# Surface Contacts of a Minibinder on a Rikenellaceae Acyl-CoA Thioester Hydrolase

The surface covered by the binder is built mostly from β-strands of the target, with one helix along an edge and a loop at one end. It mixes a greasy patch of valine, alanine and tryptophan with exposed strand backbone and a positively charged corner. The target is an acyl-CoA thioester hydrolase of the YbgC/YbaW family from Rikenellaceae, an enzyme class that cleaves acyl-CoA thioesters. All structures and binding effects described here were computed, not measured.

Target sequence: MLNGNQYYMITTPIQLRFNDIDIQGHMYNGQYQHIFDLGKNEYFERVLGIEHMDGEQTVVTASSTTNFYVPVGMKDSIVIRTSIERVGTKSFTVFQQMVDRNTGTVKADSRTVLVGWNAVAKESFSIPDQWREKIEREEHFTE

Starting minibinder, 84 residues: QERRVERIVVFSKDASFDDLLDLLKSFIEVFKEEDDDEQVELLQRVYDVLKPNGNLDGFEEEEEDGRRYYYLNDGDVEFVLEYN

Computed backbone of the complex, before any changes:
């Protein structure tokens, strides 16, 4: 159990596949996003208890910013660290790092802004109090 | 080797181009209400590229796992639009 350490983040081990790597030996740009999404899915399941999002209560990525520091190669042992750094009225920001488990090197990071979205009604919704409470508990948002 | 990618993602089955524009407008309003000027500006830039074009023709396109990606470049920033 982490004791409120600001470095605590939910960690998702990743098994790299041969097709994740381009001819220069670097991970494809689109594969970074897919791998980060695996971390988001684990966070949602473990923290929010969400096994399934339906069309009336989903989230949609409004934007994401990814910084690439060091290329990921096939021999790297990769984990994704995932946290939520902000919860707004209808949005929240997921912060993630792609880290070489053996060296501690941060290969990339990503900030993703998600909006609560009802895809049936085609309208945004306010982040449910239940989600907000669980996120605040996990992230130890200071009062 | 360091680079930054700004990605705009719209995930919607069977959405039309007009649905995409409506979604972007909806998100712009969300972030106006949250006083998030940075997100408003980012989304407005993408909207201003897409609206006059009228469709997604002419943008570099990739398809992977039933999702489509459109690449928009604006200066040294790469926007990646994900569309299902």
């Amino acid at each position: 159990m982490l004791n409120g350490n600001q470095y605590y983040m939910i960690t998702t081990p990743i098994q790299l596949r041969f097709n994740d790597i381009d001819i220069q030996g670097h991970m494809y740009n689109g594969q970074y996003q897919h791998i980060f999404d695996l971390g988001k899915n684990e966070y949602f399941e473990r923290v929010l208890g969400i096994e399934h999002m339906d069309g009336e209560q989903t989230v949609v990525t409004a934007s994401s910013t990814t910084n690439f520091y060091v290329p990921v190669g096939m021999k790297d042992s990769i984990v994704i660290r995932t946290s939520i750094e902000r919860v707004g009225t209808k949005s929240f920001t997921v912060f993630q790092q792609m880290v070489d488990r053996n060296t501690g090197t941060v290969k990339a990071d990503s900030r993703t802004v998600l909006v609560g979205w009802n895809a049936v009604a085609k309208e945004s919704f306010s982040i449910p109090d239940q989600w907000r409470e669980k996120i605040e508990r996990e992230e130890h948002f200071t009062e | 080797q360091e680079r930054r990618v700004e990605r705009i993602v719209v995930f919607s089955k069977d959405a039309s181009f007009d649905d995409l524009l409506d979604l972007l407008k909806s998100f712009i309003e969300v972030f106006k209400e949250e006083d998030d000027d940075e997100q408003v500006e980012l989304l407005q830039r993408v909207y201003d590229v897409l609206k006059p074009n009228g469709n997604l023709d002419g943008f570099e396109e990739e398809e992977e796992d039933g999702r489509r990606y459109y690449y928009l470049n604006d200066g040294d920033v790469e926007f990646v639009l994900e569309y299902n």

In the starting model, binder strand 1 (R3 to R7) paired through its backbone with target residues S64, T66 and F68. Binder helix 1 set F27 and F31 against target residues A62, V113, V115 and W117, while binder E34 bonded to target R86 and the neighboring loop. Each mutant below was compared with the current lead, meaning the best design at that point.

## 1. R3L, V10H, D19W and F27K

The first mutant combined R3L, V10H, D19W and F27K, and was predicted to be severely damaging; the starting design remained the current lead. There, R3 paired with target F68, V10 lay lightly against V60 and T61, D19 formed a salt bridge with K122, and F27 sat among V60, A62, V115 and W117. The mutant gave no reliable placement, so its contacts could not be compared. One plausible contributor was F27K, which would put a charge into a greasy patch.

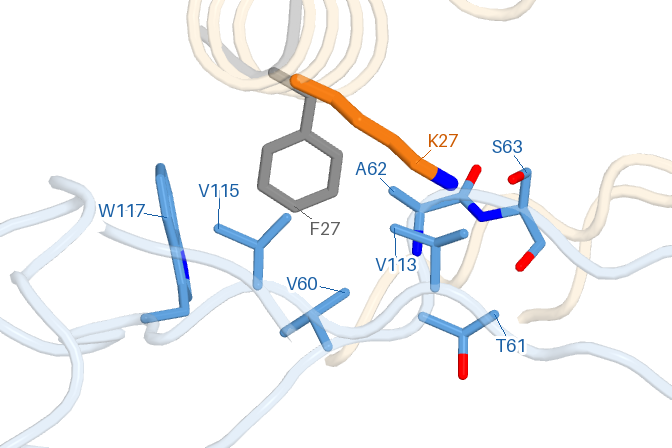
Close-up of F27K, with the variant laid onto the earlier design's pose, near target residues V60, A62, V115 and W117. The close-ups each come from a single predicted structure, whose polar contacts are dashed; a bond that most other predictions lack is treated as absent in the text.

## 2. R3D, V5S, V9F and E34W

With R3D, V5S, V9F and E34W in place, computed binding went down plainly, and none of the four was kept. D3 and S5 preserved their backbone pairing with target F68 and T66, though S5 lost its packing on F68. F9 gained a backbone bond with T61. The largest change was at 34, where the glutamate's salt bridge with R86 and its bonds to the backbone of T89, K90 and S91 disappeared. W34 lay over R86, V87 and G88 and kept only a bond to S91. Loss of the negative charge beside R86 probably contributed.

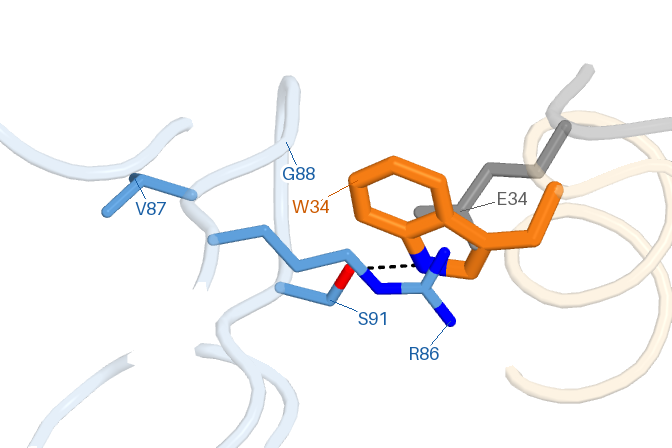
Close-up of E34W, with the old binder laid onto the new pose, near target residues R86, V87, G88 and S91.

## 3. R4K, V5T and L43H

The replacements R4K, V5T and L43H were together computed to be favorable, by a plain margin, and all three were carried forward into a new current lead. K4 rested on target T65 as R4 had, and T5 kept the backbone pairing with T66 while giving up contact with F68. On helix 2, L43 had only grazed A62; the H43 side chain bonded to the backbone of A62 and packed against it. Binder R67 also gained a salt bridge with target D37. The polar histidine ring may have helped by meeting exposed strand backbone, but the three replacements were not separated.

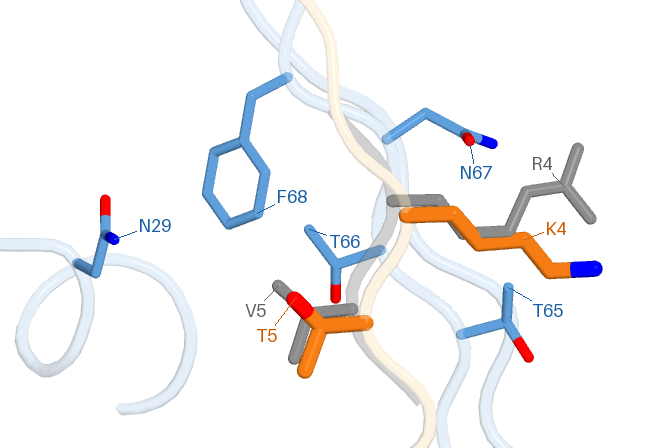
Close-up of R4K and V5T near target residues T65, T66 and F68.

## 4. E2W, F31Y, E33N and L42H

This mutant carried E2W, F31Y, E33N and L42H and was predicted to be severely damaging, so the lead was unchanged. W2 actually gained contact, pairing through its backbone with target F68 while still covering Y69. Y31 stayed against A62 and V113 and bonded to S63, but lost V115. N33 and H42 gave up only slight contacts. The added hydroxyl of Y31 may have suited the greasy pocket poorly, yet the contacts alone do not account for so large a drop.

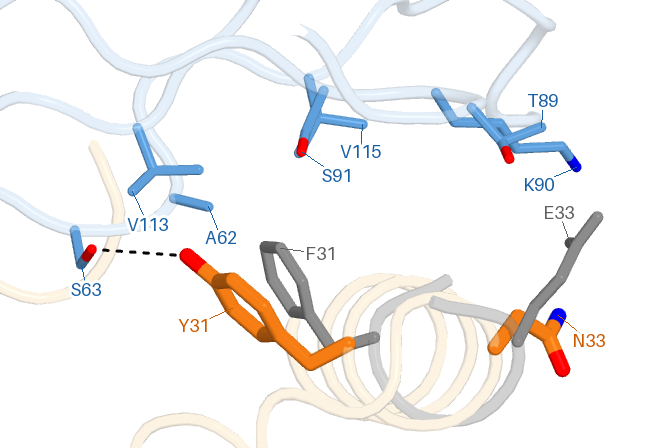
Close-up of F31Y and E33N near target residues A62, S63, T89, V113 and V115.

## 5. E2I, I8F, E33Y and E64Q

E2I, I8F, E33Y and E64Q were jointly predicted to be tolerated: computed binding was essentially level, and the current lead stood. I2 held target Y69 more loosely than E2 had. F8 packed against S64, where I8 had only skimmed A62 and S63, and Y33 settled on T89. Q64 stayed at the fringe, near Q31. The larger rings at 8 and 33 perhaps offset the looser grip at 2.

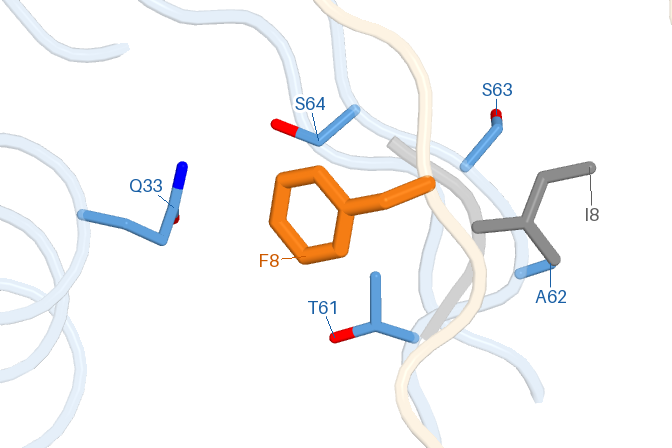
Close-up of I8F near target residues A62, S63 and S64.

## 6. E6I, F11P, E34D and Q39A

For the combination of E6I, F11P, E34D and Q39A, computed binding went up plainly, and all four replacements entered the new current lead. I6 kept its place on target T65, and P11 packed on V60 and W117, which F11 had scarcely reached. D34 gave up the salt bridge with R86 but retained its side-chain bonds to S91 and to the backbone of T89, K90 and S91; its own backbone bonded to R86. A39 lost a bond to S63. Elsewhere, R3 bonded to N29 and V9 paired with A62. Aspartate keeps glutamate's charge in a shorter side chain, which may be why the loop bonds survived. No single replacement can claim the gain.

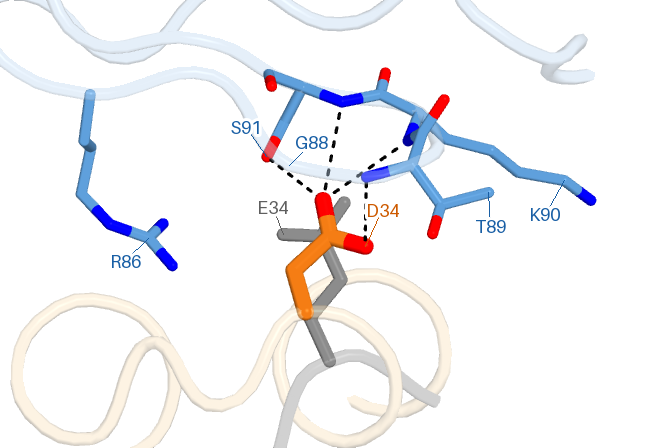
Close-up of E34D near target residues R86, G88, T89, K90 and S91.

## 7. I6H, I8N and D34W

I6H, I8N and D34W formed the next mutant, which was computed to be strongly unfavorable and was set aside. In the lead, I6 lay on target T65, I8 skimmed A62 and S63, and D34 held the loop from G88 to S91. No trustworthy arrangement emerged for the mutant, so the fate of these contacts is unknown. Tryptophan cannot supply aspartate's charge at 34, a likely but unproven part of the loss.

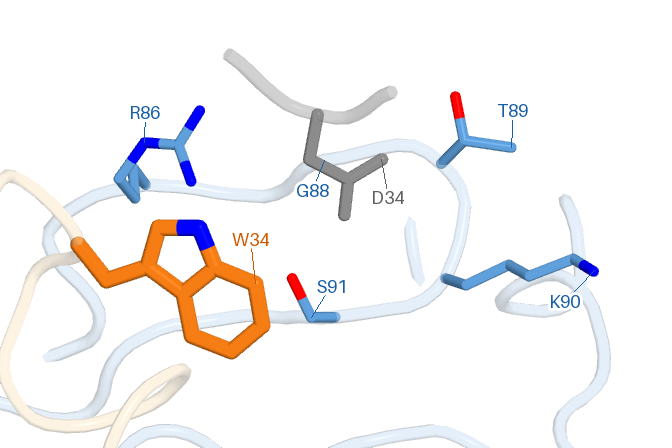
Close-up of D34W, with the variant laid onto the earlier design's pose, near target residues R86, G88, T89, K90 and S91.

## 8. L23Y, F27I and D34L

Replacing three helix 1 residues, L23Y, F27I and D34L, left computed binding about where it was, and the lead did not change. Y23 left target W117, and I27 kept A62 but lost V115 and W117. L34 lost the side-chain bonds to the loop, though its backbone still bonded to R86 and its side chain covered R86 and V87. New bonds from K4 to N67, E33 to T89 and H43 to S63 may have compensated.

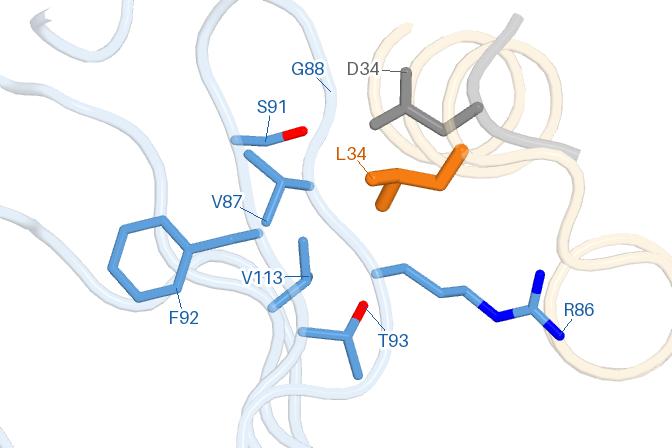
Close-up of D34L, with the old binder laid onto the new pose, near target residues R86, V87, G88 and S91.

## 9. R3Q, F27V, F31L and D34Q

R3Q, F27V, F31L and D34Q came together in a mutant predicted to be severely damaging, and the lead was retained. Q3 kept the backbone pairing with target F68 but lost N29. V27 reached only A62, and L31 merely brushed V113, where F31 had covered A62, S91, V113 and V115. Q34 bonded to S91 and T93 but abandoned the backbone of T89 and K90. The smaller side chains at 27 and 31 probably filled the greasy patch less well, although four changes were mixed.

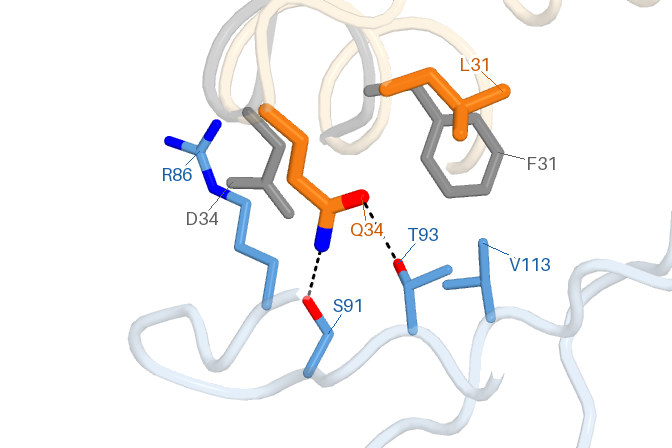
Close-up of D34Q and F31L, with the old binder laid onto the new pose, near target residues R86, S91, T93 and V113.

## 10. F27Y, D34L and D35E

The mutant with F27Y, D34L and D35E was computed to be plainly unfavorable, and the lead stayed in place. Y27 held target A62 but lost V115 and W117; L23 also left W117. L34 again swapped loop bonds for packing, here on R86, V87, S91 and V113, and E35 gained a backbone bond to R86. Since D34L had been tolerated in mutant 8, the drop may owe more to F27Y, whose hydroxyl is a poor match for a greasy patch, or to D35E.

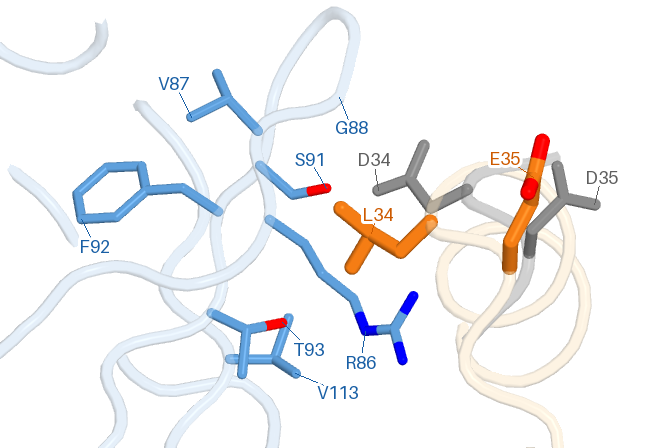
Close-up of D34L and D35E, with the old binder laid onto the new pose, near target residues R86, V87, S91 and V113.

## 11. E2H, V9F and E33N

E2H, V9F and E33N were predicted to be tolerated, with no meaningful change and no new lead. H2 still covered target Y69. F9 kept its backbone pairing with A62 and spread over T61, A62 and S63, as its larger ring would allow. N33 lost only a faint touch on T89. H43 let go of A62, while D19 regained its salt bridge with K122, so gains and losses may have balanced.

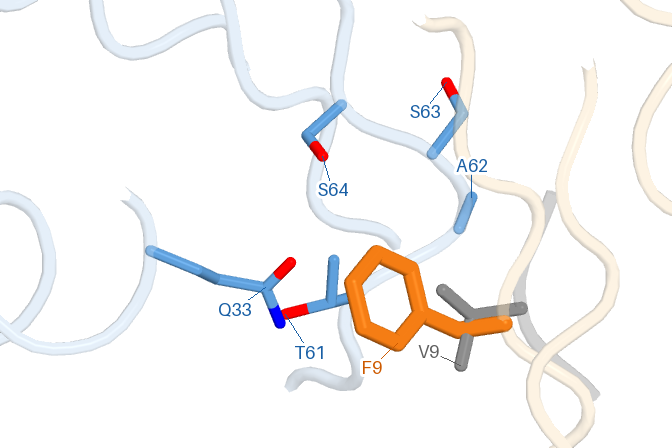
Close-up of V9F near target residues T61, A62 and S63.

## 12. Q1W, E2M, R7K and E33Q

Q1W, E2M, R7K and E33Q likewise left computed binding nearly unchanged, and the lead was kept. W1 spread across target F68, Y69, V70 and P71, and M2 stayed on Y69. K7 retained the backbone pairing with S64 but lost both the bond to Q33 and the packing on it. Q33 of the binder gave up a faint touch on T89, and I6 moved off T65. The broad contact of the new tryptophan may have paid for those losses.

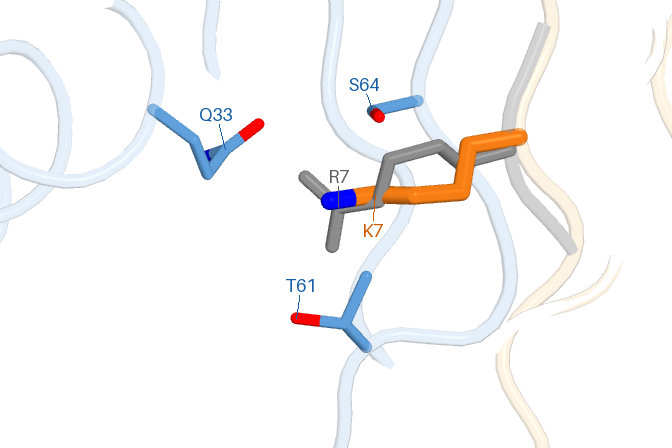
Close-up of R7K near target residues Q33 and S64.

## 13. F27H, E33P, D36N and L42F

Once F27H, E33P, D36N and L42F were introduced, computed binding went down sharply; the lead held. H27 touched target A62 but not V115 or W117. N36 still lay on R86 without the salt bridge that D36 had made, P33 lost a faint touch on T89, and F42 gained almost nothing. L23 also left W117, and V30 left K90. A neutral amide cannot replace the charge pairing at 36, though the other changes may matter as much.

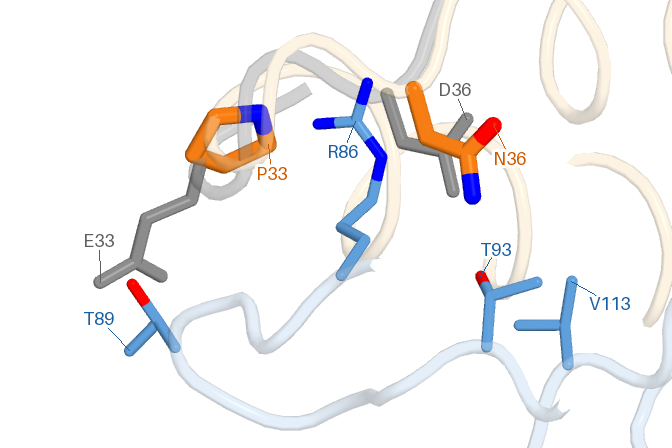
Close-up of D36N and E33P near target residues R86 and T89.

## 14. R3A, R7H and I8Y

Strand 1 took R3A, R7H and I8Y, a set predicted to be severely damaging, and the lead was unaltered. A3 kept the backbone pairing with target F68 but lost N29 and the packing on F68. H7 lost Q33 while staying paired with S64, and Y8 gained A62. V9 also lost its pairing with A62. Alanine is too short to replace arginine's reach, a probable factor; the loss of Q33 alone seems a weaker explanation, since R7K had shown it too and been tolerated.

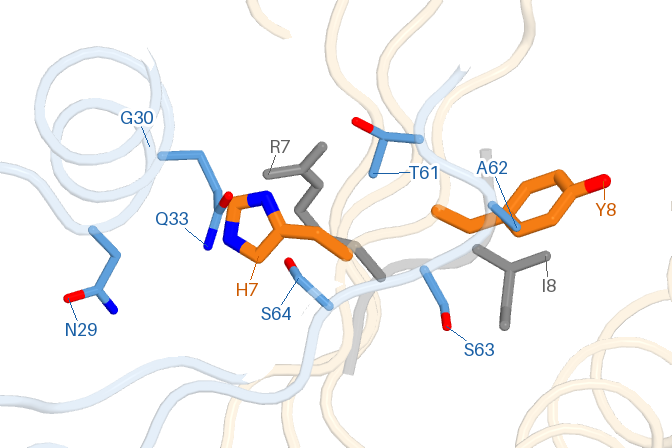
Close-up of R7H and I8Y near target residues Q33, A62 and S64.

## 15. R7K, D35E, L42V and H43Y

R7K, D35E, L42V and H43Y made a mutant computed to be plainly unfavorable, so nothing was carried forward. K7 again kept S64 and lost target Q33. Y43 preserved the bond to the backbone of A62 and added packing on S63. E35 and V42 lost slight contacts, while F31 withdrew from A62 and S91. The bulkier Y43 might have disturbed the neighboring F31, but the contacts do not settle the cause.

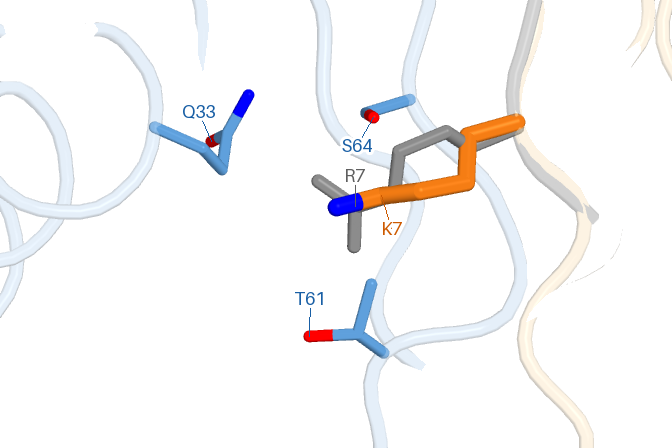
Close-up of R7K near target residues Q33 and S64.

## 16. P11I, E33Q, D34R and D36E

The mutant bearing P11I, E33Q, D34R and D36E was predicted to be severely damaging, and the lead remained. P11 had packed on target V60 and W117, D34 had held the loop, and D36 had paired with R86. The mutant could not be placed with confidence, so no new contacts can be read. D34R would set a positive charge near R86 and K90, where repulsion is likely.

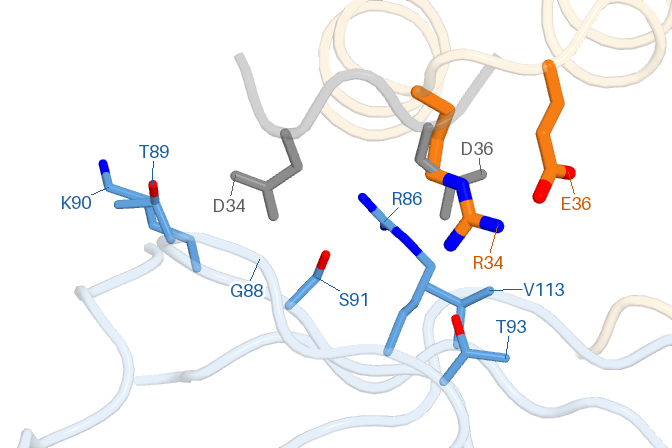
Close-up of D34R and D36E, with the variant laid onto the earlier design's pose, near target residues R86, G88, T89, K90 and S91.

## 17. R3W, V9G, P11W and D34W

With R3W, V9G, P11W and D34W, computed binding went down steeply, and the lead was untouched. W3 covered target F68 but lost the backbone pairing there and the bond to N29. G9 lost its pairing with A62, and W11 kept V60 but not W117. W34 lay on R86, G88 and S91 and bonded to S91, without the bonds to the loop backbone. The bulk of three added tryptophans may have shifted strand and helix together.

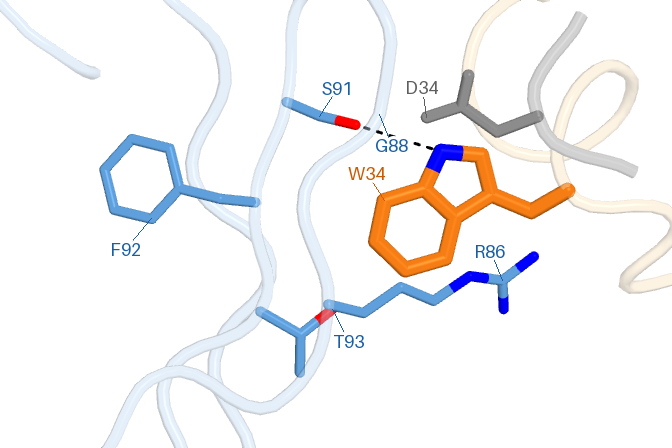
Close-up of D34W, with the old binder laid onto the new pose, near target residues R86, G88 and S91.

## 18. I6L, V30N and D36I

I6L, V30N and D36I were together computed to be strongly unfavorable, and the lead was not replaced. L6 only skimmed target S63, S64 and T65, N30 lost K90, and I36 lay on R86 without a salt bridge. F27 also left W117, and F31 left A62. An uncharged side chain at 36 cannot pair with R86, which probably accounted for part of the drop.

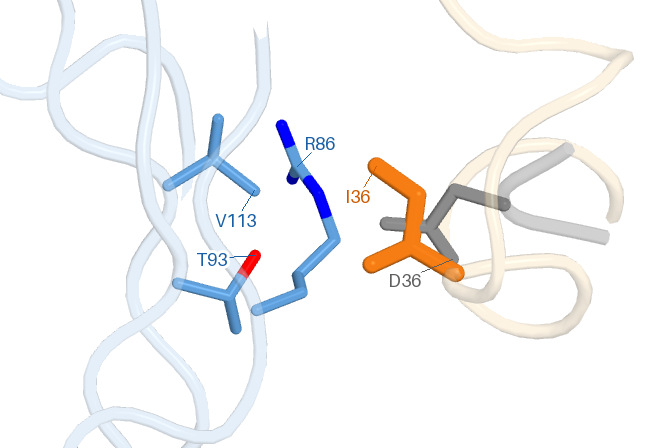
Close-up of D36I, with the old binder laid onto the new pose, near target residue R86.

## The best design and what the target favors

The best design overall was mutant 6, which combined the replacements of mutants 3 and 6 and was predicted to bind far better than the start.

Final sequence: QERKTIRIVVPSKDASFDDLLDLLKSFIEVFKEDDDDEAVELHQRVYDVLKPNGNLDGFEEEEEDGRRYYYLNDGDVEFVLEYN

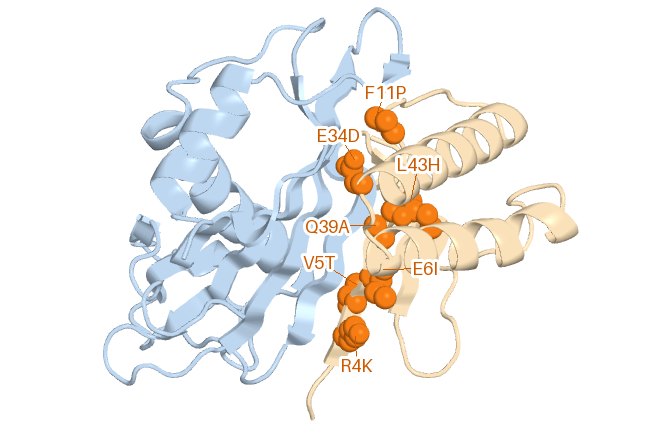
The whole final complex, with the target in pale blue, the binder in pale orange, and side chains that differ from the start as orange spheres.

The predictions favored a binder strand paired with target A62, S64, T66 and F68. R3 added reach to N29, and every mutant that replaced it lost ground, always alongside other changes. R7 was less strict, since lysine was tolerated once.

Against A62, V113, V115 and W117, the predictions favored large, greasy side chains at 27 and 31. Isoleucine was tolerated at 27, whereas lysine, valine, tyrosine and histidine appeared only in weakened mutants, as did both replacements of F31. P11 suited V60 and W117.

Near R86 and the loop from G88 to S91, acids at 34 and 36 looked best. Leucine at 34 gave mixed results, while tryptophan, glutamine and arginine accompanied losses. All three replacements of D36, even glutamate, occurred in strongly weakened mutants. H43 offered a useful polar contact to the backbone of A62. Positions 2 and 33 were more forgiving, though W2 and P33 each appeared in a damaged mutant.

The predictions therefore advise against charge in the greasy patch, lost acids beside R86, and bulky tryptophan at 34. Because replacements were tested in groups, these remain inferences about positions, not proven single effects.